The starting design is an antibody Fv that meets its target, an Rha family transcriptional regulator from Acetobacter, mostly through the heavy chain (HC), with a little help from the light chain (LC). All structures and binding effects here are model predictions, not experimental findings.

Target: MSVACSIIDGLGGTRPAAKQFGLPPSTVQSWKKSGFIPVTRILLVEKITGIPREELRPDLFSRTTQETQG

Starting design: VH: EVQLVESGGGLVQPGGSLRLSCAASGFKGKPLIVHWVRQAPGKGLEWVAKIYAVIDRAYYADSVKGRFTISADTSKNTAYLQMNSLRAEDTAVYYCSRQGQGAARKALDYWGQGTLVTVSS VL: DIQMTQSPSSLSASVGDRVTITCRASQDTGSDLAWYQQKPGKAPKLLIYSDDTLQSGVPSRFSGSRSGTDFTLTISSLQPEDFATYYCQQEGPSRRWTFGQGTKVEIK

Numbering is sequential along each chain, and residues without an HC or LC label belong to the target.

In CDR-H1, HC Lys30 makes a backbone hydrogen bond with Gly10, and HC Pro31 rests on Leu11. In CDR-H2, HC Tyr52 lies against Ile51 and Pro52, while HC Ile55, Arg57 and Tyr59 surround Glu55. HC Arg105 of CDR-H3 leans on Lys47 and Gly50. From CDR-L3, LC Arg95 touches Pro52 and forms a salt bridge with Glu54.

## Mutant 1

If HC Val54 to Tyr, HC Arg105 to Ile and LC Ser94 to Val are tested together, they should come out level with the running best, the starting design. HC Tyr54 sits more firmly on Ser6, HC Ile105 keeps Lys47 but loses Gly50, and LC Val94 only grazes the target. The pose shifts, bringing HC Leu32 onto Gly10, Leu11 and Thr49. Gains and losses may cancel, and nothing is kept.

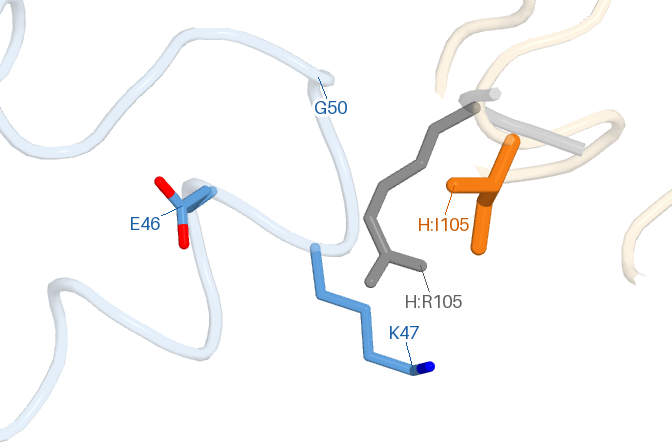
HC Arg105 to Ile near Glu46, Lys47 and Gly50, with the old side chain gray, the new one orange and the target blue. The close-ups each come from a single predicted structure, whose polar contacts are dashed; the discussion ignores those that don't recur across predictions.

## Mutant 2

Swapping HC Tyr52 to Arg is predicted to leave a far weaker binder. The ring covered Ile51 and Pro52, a nonpolar patch that probably suits a flexible, charged side chain poorly. The mutant cannot be placed reliably, so its contacts are unknown.

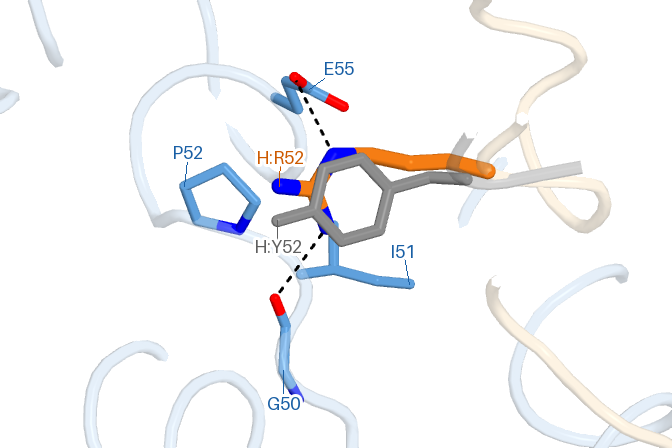
HC Tyr52 to Arg near Ile51, Pro52 and Glu55.

## Mutant 3

LC Arg95 to Phe appears to improve predicted binding. The salt bridge with Glu54 goes, but the ring lies against Pro52, Glu54 and Arg63. That broader packing plausibly repays the lost charge pair. This becomes the running best.

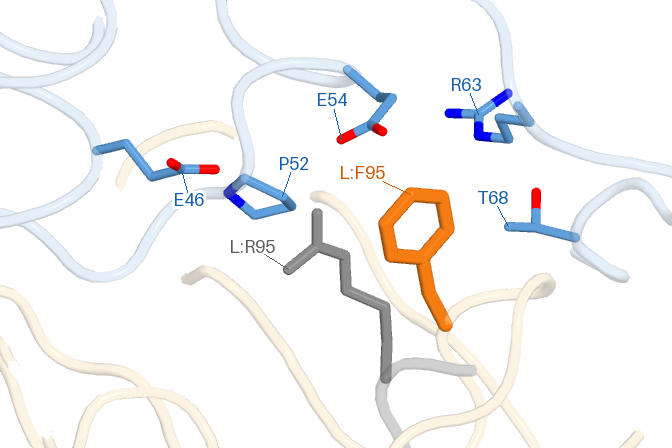
LC Arg95 to Phe near Pro52, Glu54 and Arg63.

## Mutant 4

Relative to the running best, HC Tyr52 to Lys with LC Phe95 to Tyr makes a much poorer binder in the model. Both old rings touched Pro52, and no trustworthy pose emerges without them. After mutant 2, the charge at HC 52 is the likelier culprit, though LC Tyr95 is not tested alone.

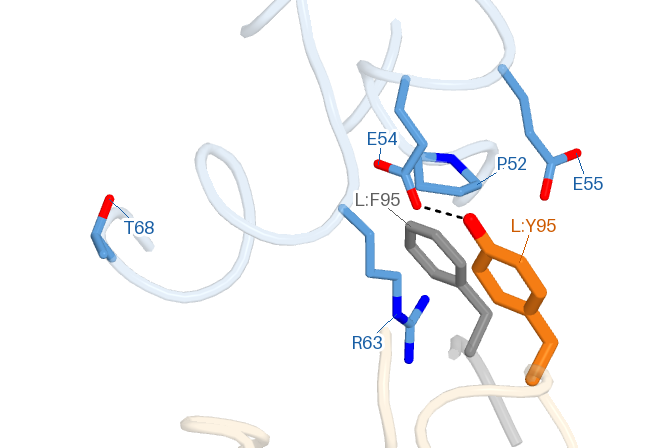
LC Phe95 to Tyr near Pro52, Glu54 and Arg63.

## Mutant 5

If HC Gln101 to Glu and HC Arg105 to Pro are tested, they should finish even with the running best. CDR-H3 trades the hydrogen bond from HC 101 to the Ile48 backbone for contact with Thr49, and HC 105 lets go of Lys47 and Gly50. Those old contacts seem dispensable, but neither mutation is kept.

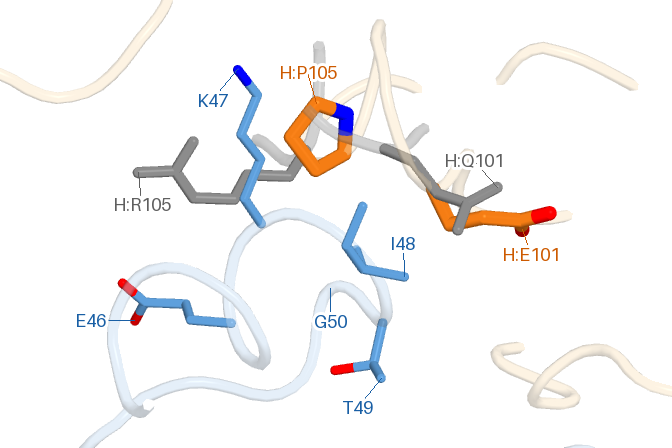
HC Gln101 to Glu and HC Arg105 to Pro near Lys47, Ile48 and Thr49.

## Mutant 6

Swapping HC Arg105 to Gly and LC Phe95 to Gln is expected to weaken binding. HC Gly105 has no lasting contact, and LC Gln95 gives up the ring's packing for a hydrogen bond to Glu55. Since mutant 5 tolerates losing the HC 105 contacts, the missing ring is the stronger suspect.

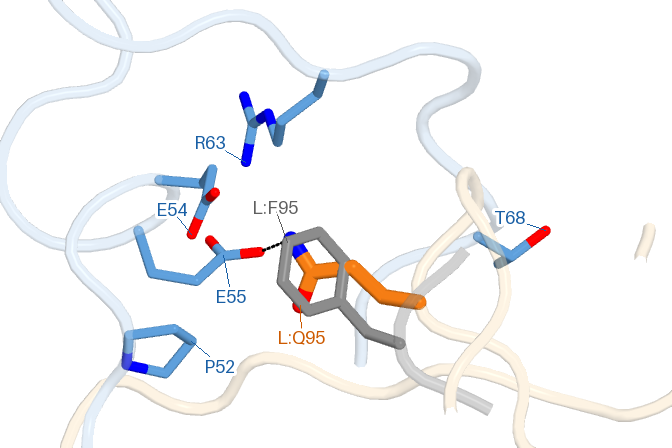
LC Phe95 to Gln near Pro52, Glu54 and Glu55.

## Mutant 7

HC Ile55 to Leu with HC Gln101 to Met appears to strengthen modelled binding. HC Leu55 reaches Val3 in place of Ile7 and stays on Glu55. HC Met101 replaces the hydrogen bond to Ile48 with packing against Leu11 and Ile48, a natural setting for a flexible, nonpolar side chain.

CDR-H1 adjusts too: HC Leu32 settles on Gly10, Leu11 and Thr49, HC Pro31 leaves the last two, and HC Gly29 loses a backbone hydrogen bond to Gln20. Better hydrophobic burial may explain the gain, though neither mutation is isolated. Both carry forward.

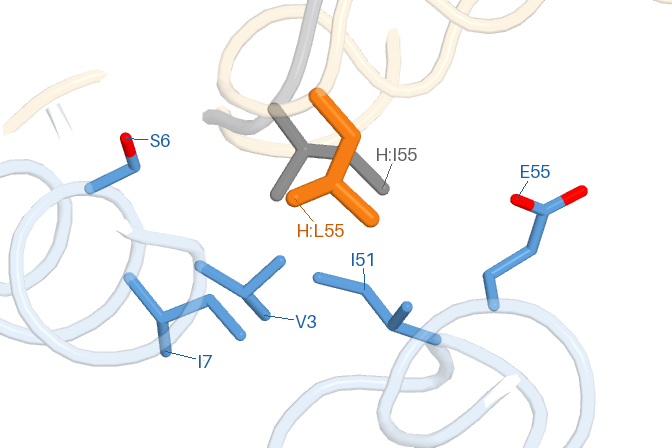
HC Ile55 to Leu near Val3, Ile7 and Glu55.

## Mutant 8

Against the running best, HC Gly100 to Tyr makes a far poorer predicted binder. The glycine only brushed Thr49, and the tyrosine finds no stable partner. HC Leu32 and Met101 lose Leu11, the latter picking up Thr49, and HC Ile33 loses Ile51. The bulk probably disturbs the neighbouring loops.

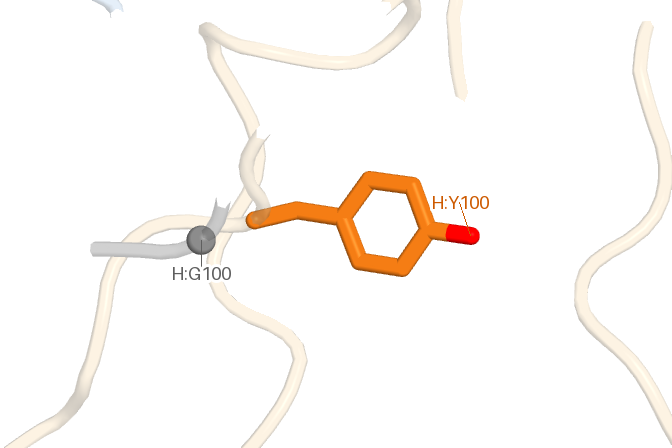
HC Gly100 to Tyr, with no target residue close enough to draw.

## Mutant 9

If HC Val54 to Tyr and HC Arg57 to Thr are tested, they should fall behind the running best. HC Tyr54 trades Ile7 for Gly10 and adds a backbone hydrogen bond to Ser6, while HC Leu55 picks up Ile7. HC Thr57 reduces the Glu55 salt bridge to a hydrogen bond. Mutant 1 tolerates HC Tyr54, so the lost charge may matter more, even though it sat near Arg63.

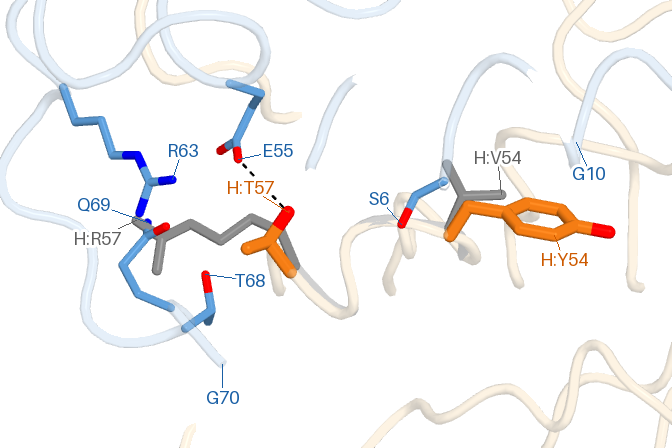
HC Val54 to Tyr and HC Arg57 to Thr near Ser6, Gly10 and Glu55.

## Mutant 10

Swapping HC Gly29 to Asn and LC Phe95 to Arg should leave a stronger binder. Where glycine skimmed Gly10 through Gly12, HC Asn29 hydrogen bonds to Gln20. LC Arg95 holds Pro52 and restores the Glu54 salt bridge. Meanwhile, HC Lys30 loses its bond to Gly10, and HC Tyr52 slips off Ile51.

Phenylalanine beat arginine in mutant 3, so either the asparagine drives this gain or the preference at LC 95 depends on its surroundings. Both mutations join the running best.

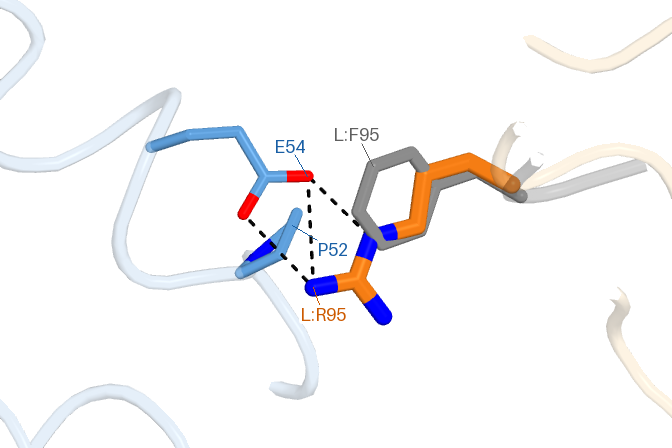
LC Phe95 to Arg near Pro52 and Glu54.

## Mutant 11

HC Arg57 to Lys with HC Tyr59 to His appears to leave predicted binding about the same. HC Lys57 keeps the Glu55 salt bridge and no longer crowds Arg63, while HC His59 loses the hydrogen bond to Glu55. Less repulsion may offset the lost bond. The running best stands.

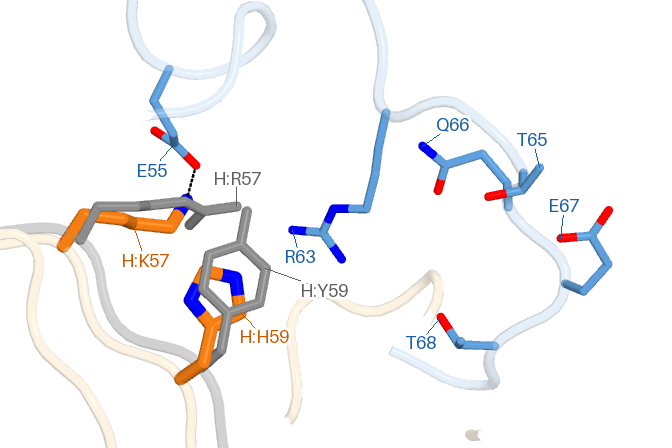
HC Arg57 to Lys and HC Tyr59 to His near Glu55 and Arg63.

## Mutant 12

Compared with the running best, HC Tyr52 to Glu plus LC Pro93 to Arg makes a much weaker modelled binder. A ring lying on Pro52 and Glu55 becomes a negative charge beside Glu55, and LC 93 loses its backbone hydrogen bond to Thr64. The pose moves, pulling HC Leu32 off Thr49 and HC Ile33 off Gly50 and Ile51. HC 52 seems to dislike either charge, although the LC mutation may contribute.

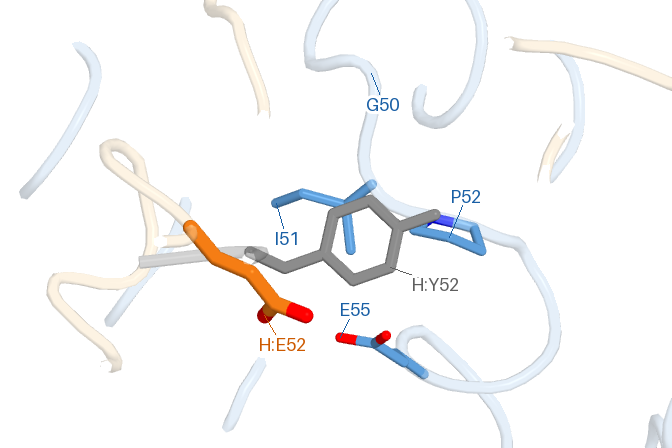
HC Tyr52 to Glu near Ile51, Pro52 and Glu55.

## Mutant 13

If HC Asn29 to Ser, HC Val54 to Leu and HC Arg57 to Ile are tested, they should trail the running best by a wide margin. HC Ser29 drops the Gln20 bond, HC Leu54 moves from Ser6 toward Gly10, and HC Ile57 touches Glu55 but cannot pair with its charge. HC Gly102 also loses its backbone bond to Ile48, and HC Leu32 and Ile33 lose some packing. No single mutation can be blamed.

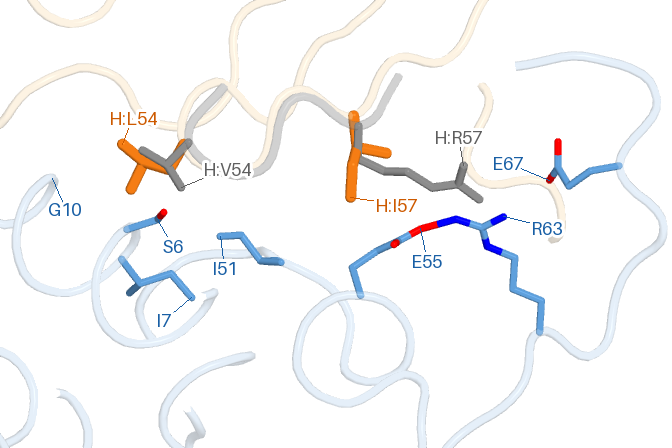
HC Arg57 to Ile and HC Val54 to Leu near Ser6, Ile7, Gly10 and Glu55.

## Mutant 14

Swapping HC Leu32 to Ile is predicted to leave an equally good binder. The isoleucine keeps Thr49 but loses Gly10 and Leu11, while HC Leu55 gains Ile7 and Ile51, perhaps compensating. The leucine stays.

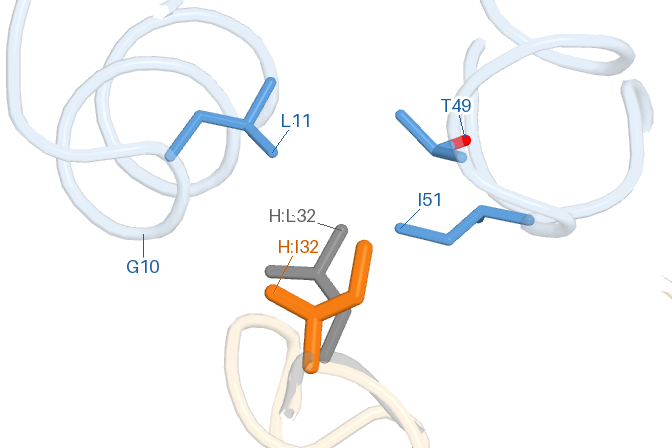
HC Leu32 to Ile near Gly10, Leu11 and Thr49.

## Mutant 15

HC Lys30 to Gly, HC Arg57 to Lys and HC Tyr59 to Arg together appear to improve predicted binding. HC 30 hardly touches Gly10 either way. HC Lys57 stays against Glu55 without a salt bridge, while HC Arg59 replaces a hydrogen bond with salt bridges to Glu54 and Glu55, despite lying against positively charged Arg63. HC Tyr52 regains Ile51, and HC Asn29 moves from Gln20 to Leu11.

Since HC Lys57 brings no gain alongside HC His59, the new arginine is a plausible driver, though it is not isolated. All three are kept.

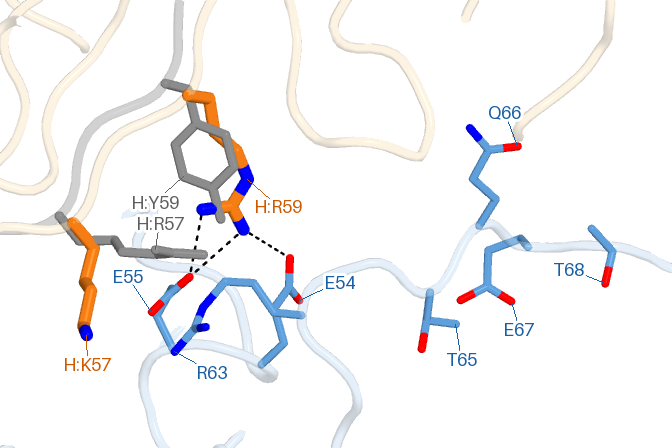
HC Tyr59 to Arg and HC Arg57 to Lys near Glu54, Glu55 and Arg63.

## The overall best design

Mutant 15 is the overall best, with a confidently modelled interface and far better predicted binding than the start. It carries HC Asn29, Gly30, Leu55, Lys57, Arg59 and Met101, and the LC is back to its original sequence.

Final design: VH: EVQLVESGGGLVQPGGSLRLSCAASGFKNGPLIVHWVRQAPGKGLEWVAKIYAVLDKARYADSVKGRFTISADTSKNTAYLQMNSLRAEDTAVYYCSRQGMGAARKALDYWGQGTLVTVSS VL: DIQMTQSPSSLSASVGDRVTITCRASQDTGSDLAWYQQKPGKAPKLLIYSDDTLQSGVPSRFSGSRSGTDFTLTISSLQPEDFATYYCQQEGPSRRWTFGQGTKVEIK

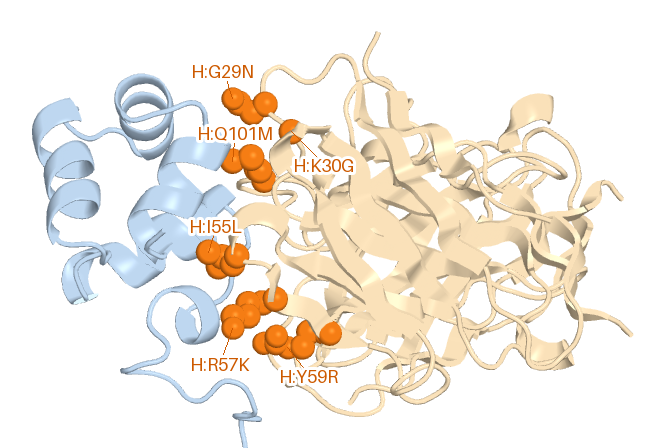
The whole final complex, with the target pale blue, the binder pale orange and side chains that differ from the start as orange spheres.

## What this target wants

The predictions favor nonpolar coverage next to positive charge. Keep HC Tyr52 on Ile51 and Pro52, with aliphatic residues at HC 32, 33, 54 and 55 and methionine at HC 101 covering Val3, Ile7, Leu11 and Ile48 through Ile51. In the final model, HC Asn29 hydrogen bonds to the backbone of Leu11 and Gly12, and HC Gly102 to that of Ile48.

For the acidic Glu54 and Glu55, the predictions favor basic residues at HC 57 and 59. LC 95 can cover Pro52 with phenylalanine or arginine, the latter pairing with Glu46 and Glu54 in the final design. HC 105 seems forgiving.

The changes to avoid, going by these predictions, are a charge at HC 52 and bulk at HC 100. Neutral residues at HC 57 and glutamine at LC 95 also look unfavorable, though they appear only alongside other mutations.